The target is the bacterial mRNA interferase MqsR.

Target sequence: MTEKRKPTYDLDAVRAWARSSRFSITGSALRSAAALGFSSPDVVTAIQTIERKHFAKSMTSYADHREWQDVYHVPSEAGLLYVKFRADLVTEFLLLSFKEKSDG

Starting nanobody, numbered sequentially along the chain: QVQLVESGGGLVQAGGSLRLSCAASGSDIEDFPVGWYRQAPGKQRELVAVIMGGGLTYYADSVEGRSTISSDNAKNTVYLQLSSLKPEDTAVYYCNAKKYRAGRGRRVLDYWGQGTQVTVSS

Predicted starting complex, target first:
Amino acid sequence: MTEKRKPTYDLDAVRAWARSSRFSITGSALRSAAALGFSSPDVVTAIQTIERKHFAKSMTSYADHREWQDVYHVPSEAGLLYVKFRADLVTEFLLLSFKEKSDG
Amino acid sequence: QVQLVESGGGLVQAGGSLRLSCAASGSDIEDFPVGWYRQAPGKQRELVAVIMGGGLTYYADSVEGRSTISSDNAKNTVYLQLSSLKPEDTAVYYCNAKKYRAGRGRRVLDYWGQGTQVTVSS
């Protein structure tokens, strides 16, 4: 697993994607978002609030060292969120994590 | 306040099907994640399925491929269709809505129905 301190993906593209019919989310991200009480529009709205200053890291997966995942720590009314996404050949992007960021 | 009323439970033979209904009042169901949970005797309540609008759904591994969660927003009702039922699906099934409470004391409010019994005989 490799990390870097610069985003791999353009935020304007991610925000536009989140508003599009290609918006796609993993089961684990959906379950954790629902546990926080977020509806689908709430998740999309939270993604619109992401700014470059919220960037935490870009990292590769264990399964594919060329697959970059961008991580943001996003302030919200539900607390600080851990938001992670990657590129996807079918859905443009894929939301991998949407959960409360643990301080510990 | 959100009120949830479950119905559609009953006794069914293994391999059979049931459709559970969760009628909501007090708020529109499309504005919140709505889920089905179940609790078998002697076990903790477990998540079965969730719908959060926009066609986004989640299924627990134990029911994936044998269940469909859907909504009818005009009737303000969420459905859980269960098929290929097994004795291990025997439980009280609860509808849940989660609503984020904005403010300094961040909280998730849980609204629960009273439950509907599903019993699957072998």
């Amino acid at each position: 697993m490799t990390e870097k301190r610069k985003p791999t993906y353009d935020l304007d593209a991610v925000r536009a994607w989140a508003r599009s019919s290609r918006f796609s989310i993993t089961g684990s991200a959906l379950r954790s978002a629902a546990a926080l009480g977020f509806s689908s529009p709430d998740v999309v709205t939270a993604i619109q609030t992401i700014e470059r200053k919220h960037f935490a890291k870009s990292m590769t997966s264990y399964a594919d060292h060329r697959e970059w995942q961008d991580v943001y720590h996003v302030p919200s009314e539900a607390g600080l969120l851990y938001v992670k996404f990657r590129a996807d050949l079918v859905t443009e992007f894929l939301l991998l994590s949407f959960k409360e960021k643990s301080d510990g | 306040q959100v009120q949830l009323v479950e119905s559609g439970g009953g006794l069914v033979q293994a391999g059979g099907s049931l459709r559970l209904s969760c009628a909501a009042s007090g708020s529109d169901i499309e504005d919140f994640p709505v889920g089905w949970y179940r609790q078998a005797p002697g076990k903790q309540r477990e998540l079965v399925a969730v719908i959060m609008g926009g066609g986004l759904t989640y299924y627990a591994d134990s029911v994936e491929g044998r269940s469909t969660i859907s909504s009818d927003n005009a009737k303000n009702t969420v459905y859980l269709q269960l098929s290929s039922l097994k004795p291990e699906d025997t439980a009280v099934y609860y509808c849940n809505a989660k609503k984020y409470r904005a403010g300094r004391g961040r909280r998730v409010l849980d609204y629960w129905g009273q439950g509907t019994q599903v019993t699957v005989s072998s």

All structures and effects on binding described here are computed, and none has been measured.

The first round makes the substitution R101D in the binder's CDR3 and scores about level with the starting nanobody, which remains the working design. Neither arginine nor aspartate keeps a steady contact with MqsR, which probably explains why reversing the charge matters so little.

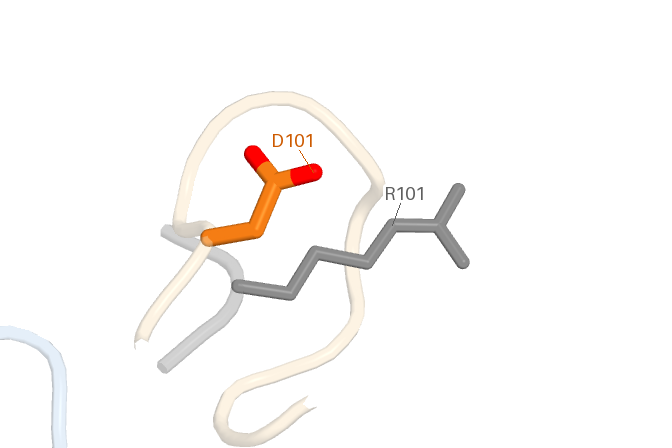
R101D, with no target residue near enough to draw; close-ups show old side chains in gray, new ones in orange and target residues in blue. Here and below, any dashes link polar atoms that lie close in one sampled model; only those that persist from model to model count as bonds in the text.

L56V, in CDR2, scores far below the working design and is dropped. The binder's Leu56 rests against target Ile25, whereas the valine variant cannot be placed on the target with confidence. Valine is shorter and branches next to the backbone, so it may fit this hydrophobic contact poorly.

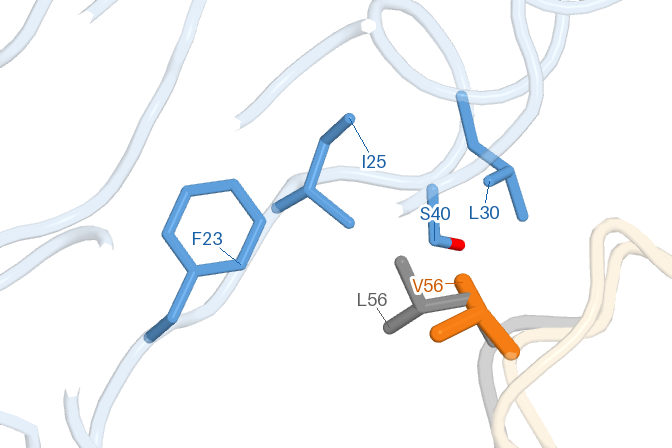
L56V beside target Phe23, Ile25, Leu30 and Ser40.

The next round combines P33S+M52L and also scores far below, with no reliable binding arrangement. The binder's Pro33, in CDR1, lies against target Ala34, Gly37 and Phe38. Its Met52, in CDR2, contacts target Leu30, Ala33, Ala34 and Ser39 and forms a backbone-to-backbone hydrogen bond with Ser40. Replacing proline's rigid, nonpolar ring with serine is a plausible cost, but the round does not separate the two substitutions.

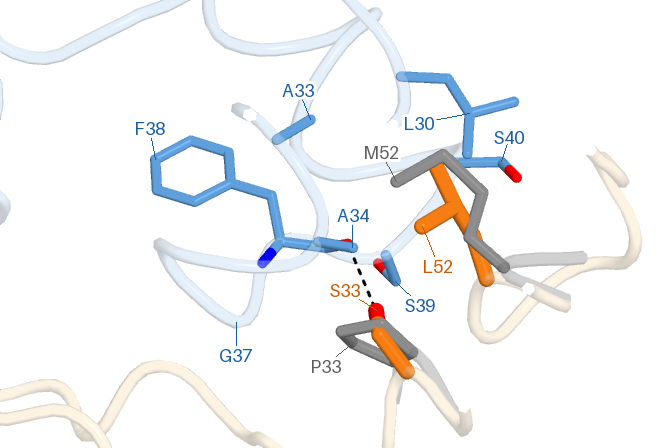
P33S+M52L among target Leu30, Ala33, Ala34, Gly37, Phe38, Ser39 and Ser40.

With L56I, the design again scores far below and its placement becomes uncertain. Isoleucine matches leucine in size but, like valine, branches at the beta carbon. Together the two results suggest that the contact with target Ile25 depends on shape as well as hydrophobicity.

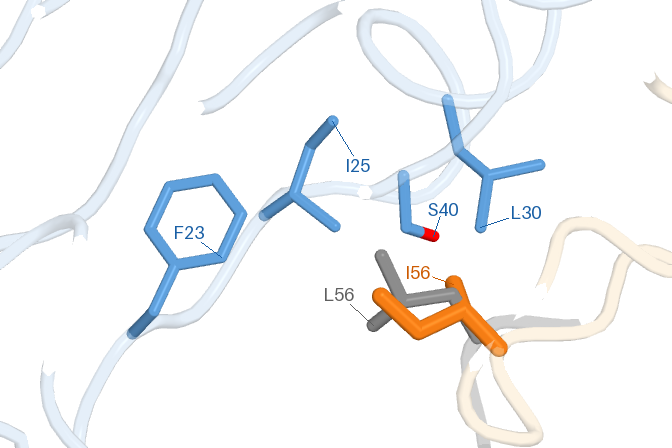
L56I beside target Phe23, Ile25, Leu30 and Ser40.

D31P+V50A scores far below the working design and yields no dependable complex. The binder's Asp31 (CDR1) only grazes target Ser39 and Asp42, and its Val50 (CDR2) only grazes target Leu30 and Ala34. Such light contacts do not explain the loss, though proline could distort the loop or alanine leave a gap.

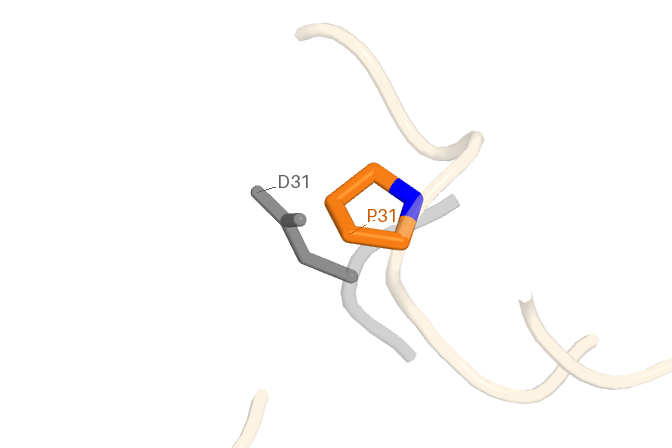
D31P, with no target residue close enough to be drawn.

Next comes G53W+K98R, which scores far below and has no convincing docked position. The binder's Gly53, in CDR2, sits at the edge of target Ser40, and Lys98, in CDR3, leans on target Ala35. Arginine keeps the positive charge with a broader tip, while tryptophan adds great bulk where there was no side chain, so either could crowd the interface.

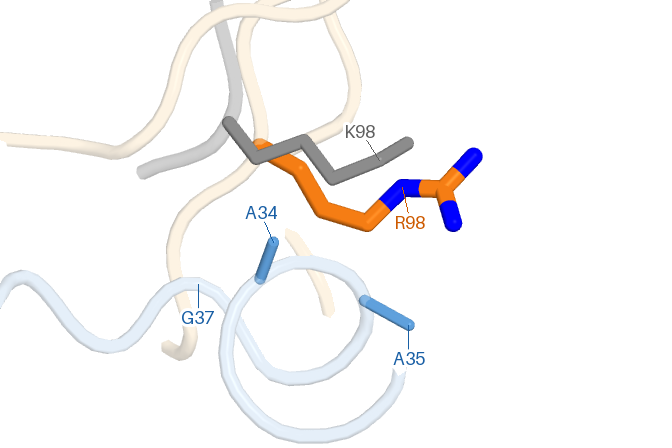
K98R near target Ala34, Ala35 and Gly37.

V50F+R106A likewise scores far below, leaving the complex ill defined. Alanine removes the CDR3 side chain that touches target Ala78 and Gly79 and forms a salt bridge with target Glu100. Phenylalanine, meanwhile, may be too large for the space beside target Leu30 and Ala34. Their effects cannot be told apart.

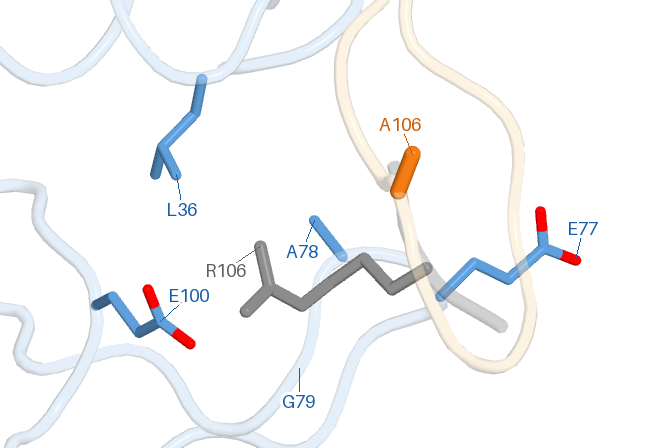
R106A laid onto the earlier design's pose, with target Leu36, Glu77, Ala78, Gly79 and Glu100.

The triple substitution M52L+L56S+A102P scores far below the working design, without a trustworthy placement. It alters the binder's contact with the helix around target Leu30 and a CDR3 residue that brushes target Glu77, and it puts a small polar side chain opposite target Ile25. Given the earlier results at binder position 56, serine is a reasonable suspect, though it is not tested alone.

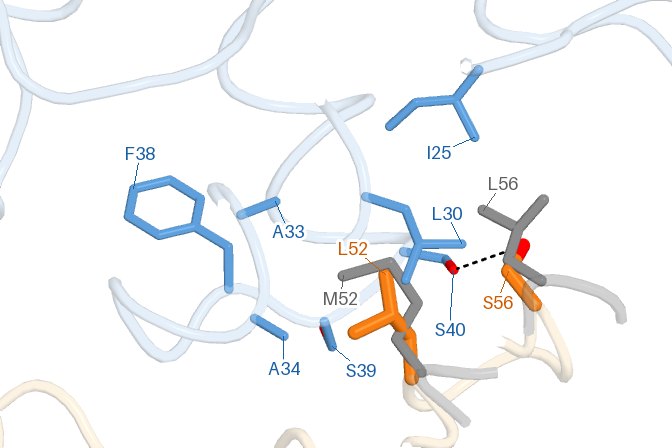
M52L+L56S with target Ile25, Leu30, Ala33, Ala34, Phe38, Ser39 and Ser40.

On its own, M52V scores far below and gives no settled binding mode. Valine may be too short to span the surface from target Leu30 to Ser39 as methionine does. Its branching could also disturb the backbone hydrogen bond to target Ser40.

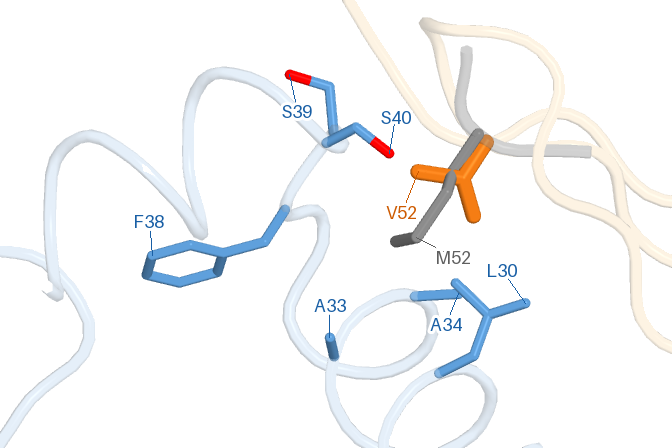
M52V facing target Leu30, Ala33, Ala34, Phe38, Ser39 and Ser40.

F32Y+A102P+V108I scores above the working design and replaces it. In CDR1, Tyr32 gives up phenylalanine's faint contact with target Ser39. In CDR3, Pro102 still brushes target Glu77, and Ile108 lies against target Leu36 as valine did. The binder's unchanged Lys99 gains a salt bridge with target Asp42. Proline may stiffen the loop and isoleucine offers more nonpolar surface, but the gain belongs to the set as a whole.

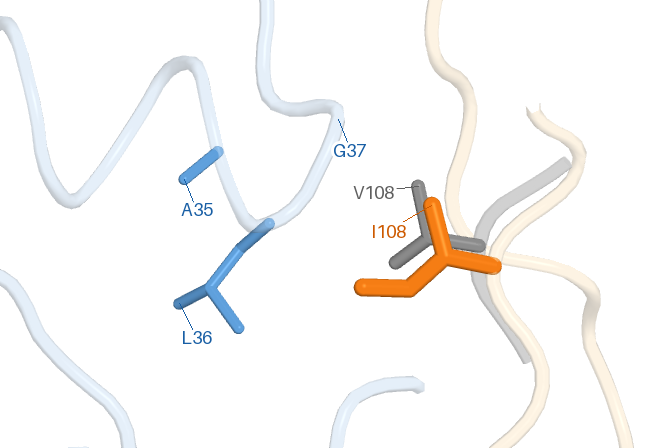
V108I beside target Ala35, Leu36 and Gly37.

Y58W, in CDR2, scores above this new working design and is carried forward. Both tyrosine and tryptophan lie against target Gly27, Leu30 and Arg31, so the partners stay the same. The larger ring probably covers this helix face more fully, since glycine leaves room for a flat group and the long arginine side chain can lie along it.

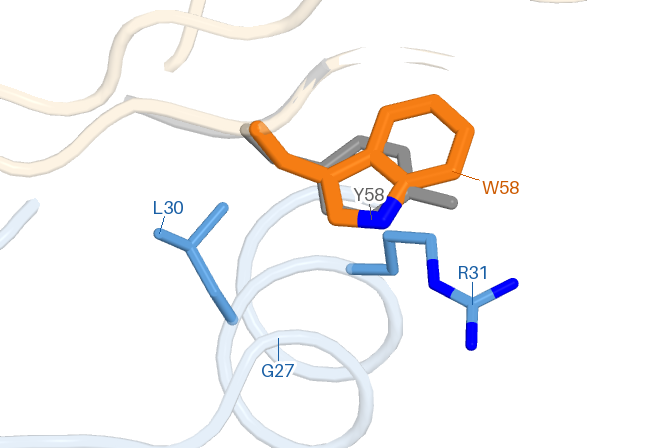
Y58W against target Gly27, Leu30 and Arg31.

The round with G53F+G54T+G105P scores far below, and the binder no longer docks convincingly. Its Gly53 and Gly54 both skim target Ser40, while Gly105, in CDR3, has no lasting contact. Glycine permits close approaches and backbone angles that other residues resist, so crowding or loop strain could be responsible.

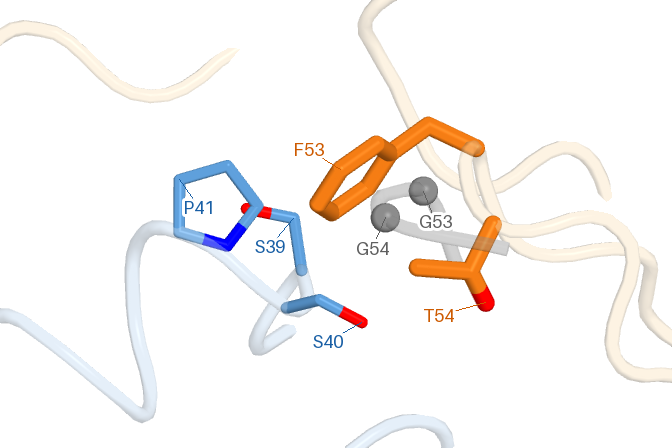
G53F+G54T near target Ser39, Ser40 and Pro41.

P33I+W58E+K99H also scores far below the working design, with no credible complex. It removes the proline ring from target Ala34 and the Gly37 to Ser39 loop, the aromatic cover from the Gly27 to Arg31 helix face, and the lysine that pairs with Asp42. Glutamate could in principle pair with target Arg31, but nothing here suggests that it compensates.

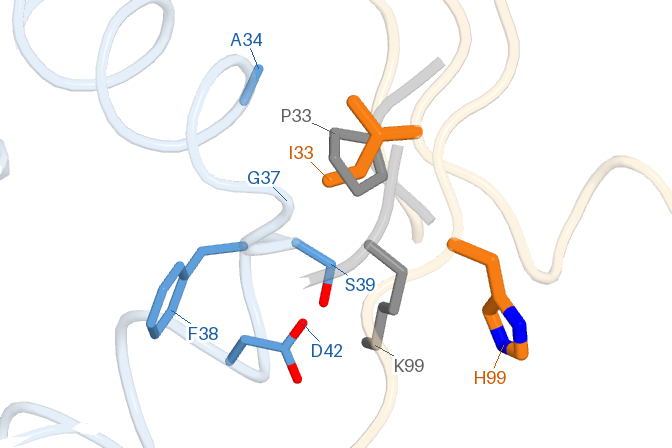
P33I+K99H with target Ala34, Gly37, Phe38, Ser39 and Asp42.

E30S+M52L scores above the working design and takes its place. In CDR1, Ser30 lightly touches target Ser39, where glutamate had no steady partner. The binder's Leu52 retains methionine's contacts with target Leu30, Ala33 and Ser39 and the backbone hydrogen bond to Ser40, and adds packing against Ala34 and Ser40. Framework Leu47 also regains a contact with target Arg31 that the starting design had. Leucine may fill this patch more snugly, although it shares the credit with serine. Its two earlier losses may therefore reflect the accompanying substitutions or the different background.

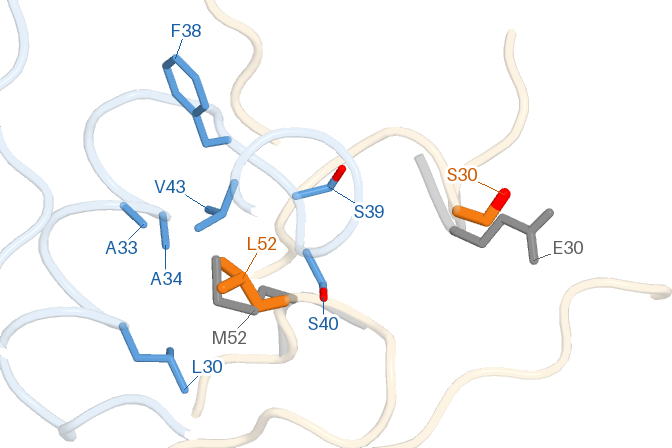
E30S+M52L with target Leu30, Ala33, Ala34, Phe38, Ser39, Ser40 and Val43.

K99H+R107H, both in CDR3, scores below the working design and is set aside. Shorter and mostly uncharged, His99 loses the salt bridge to target Asp42 and merely grazes target Gly37. Binder position 107 makes no steady contact with either side chain. The binder's Arg106 recovers its salt bridge to target Glu100, evidently without offsetting the loss. The broken Asp42 pairing is the likeliest cause, though it is not isolated.

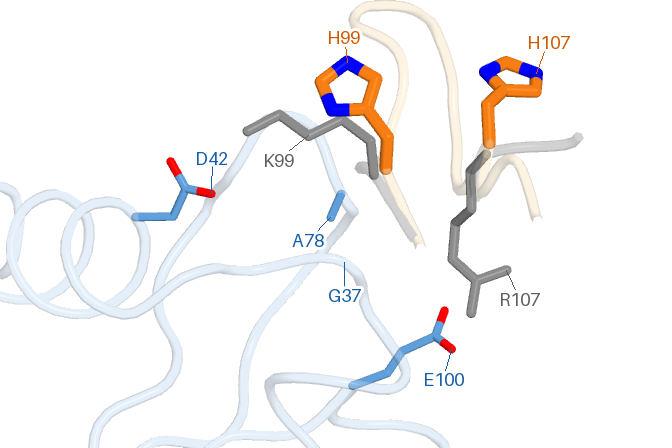
K99H+R107H with target Gly37, Asp42, Ala78 and Glu100.

V50F+L52F+Y100R scores far below, and no reliable placement emerges. Two bulky rings replace binder residues that both touch target Leu30, possibly overfilling that space. Arginine also replaces the binder's Tyr100, whose ring lies among target Phe38, Asp42, Glu77 and Ala78. A positive charge might seem to suit those acidic residues, but it comes at the expense of aromatic packing.

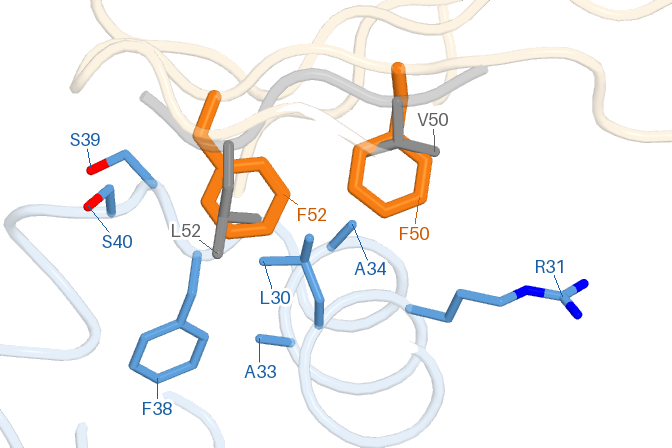
V50F+L52F with target Leu30, Arg31, Ala33, Ala34, Phe38, Ser39 and Ser40.

G53V scores far below the working design and leaves the binder's position on MqsR uncertain. This single substitution shows that even a modest side chain is costly beside target Ser40. As with tryptophan and phenylalanine here, it may clash or strain the backbone next to the hydrogen bond made by binder residue 52.

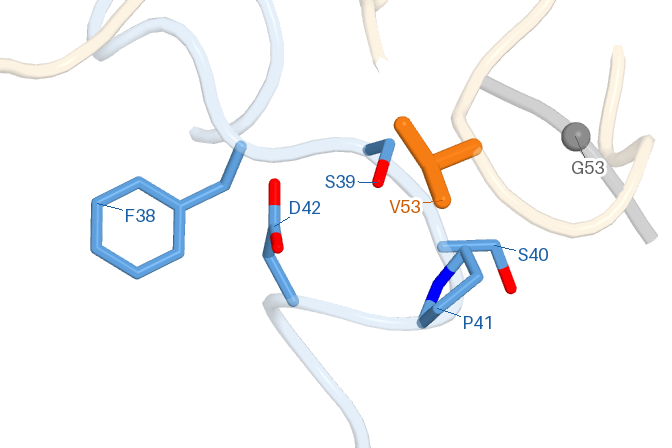
G53V laid onto the earlier design's pose, with target Phe38, Ser39, Ser40, Pro41 and Asp42.

The best design overall carries E30S+F32Y+M52L+Y58W+A102P+V108I. It scores far above the starting nanobody, and its interface is predicted with confidence.

Final sequence: QVQLVESGGGLVQAGGSLRLSCAASGSDISDYPVGWYRQAPGKQRELVAVILGGGLTWYADSVEGRSTISSDNAKNTVYLQLSSLKPEDTAVYYCNAKKYRPGRGRRILDYWGQGTQVTVSS

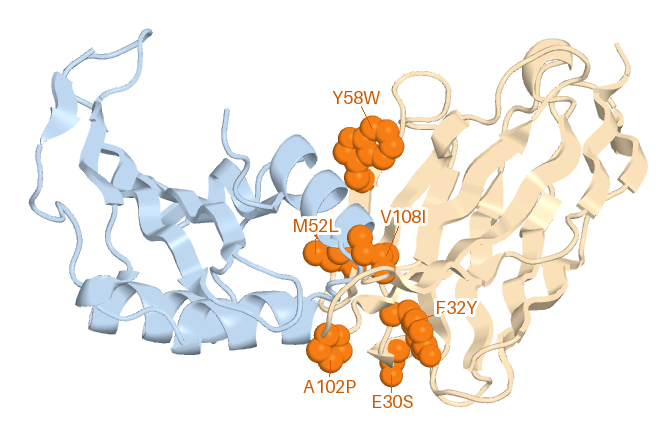
The final complex, with the target in pale blue, the binder in pale orange and side chains that differ from the start as orange spheres.

Against MqsR, the predictions favor closely fitted nonpolar side chains along the target surface from Phe23 to Ser40. In CDR2, that means Trp58 over target Gly27, Leu30 and Arg31, Leu56 against target Phe23 and Ile25, and Val50 beside target Leu30. Leu52 covers target Leu30, Ala33 and Ala34, with its backbone bonded to Ser40. The binder's Leu47, Pro33, Lys98 and Ile108 extend this cover to target Arg31, Phe38, Ala35 and Leu36, respectively. At the acidic edge, the predictions favor a long, positive Lys99 reaching target Asp42, with aromatic Tyr100 and compact Pro102 against target Glu77.

The clearest things to avoid are beta-branched residues at binder position 56, valine at 52 and replacement of Gly53. Phenylalanine at 50 and the loss of Pro33 or Lys99 also look unfavorable, though that evidence comes only from combined substitutions.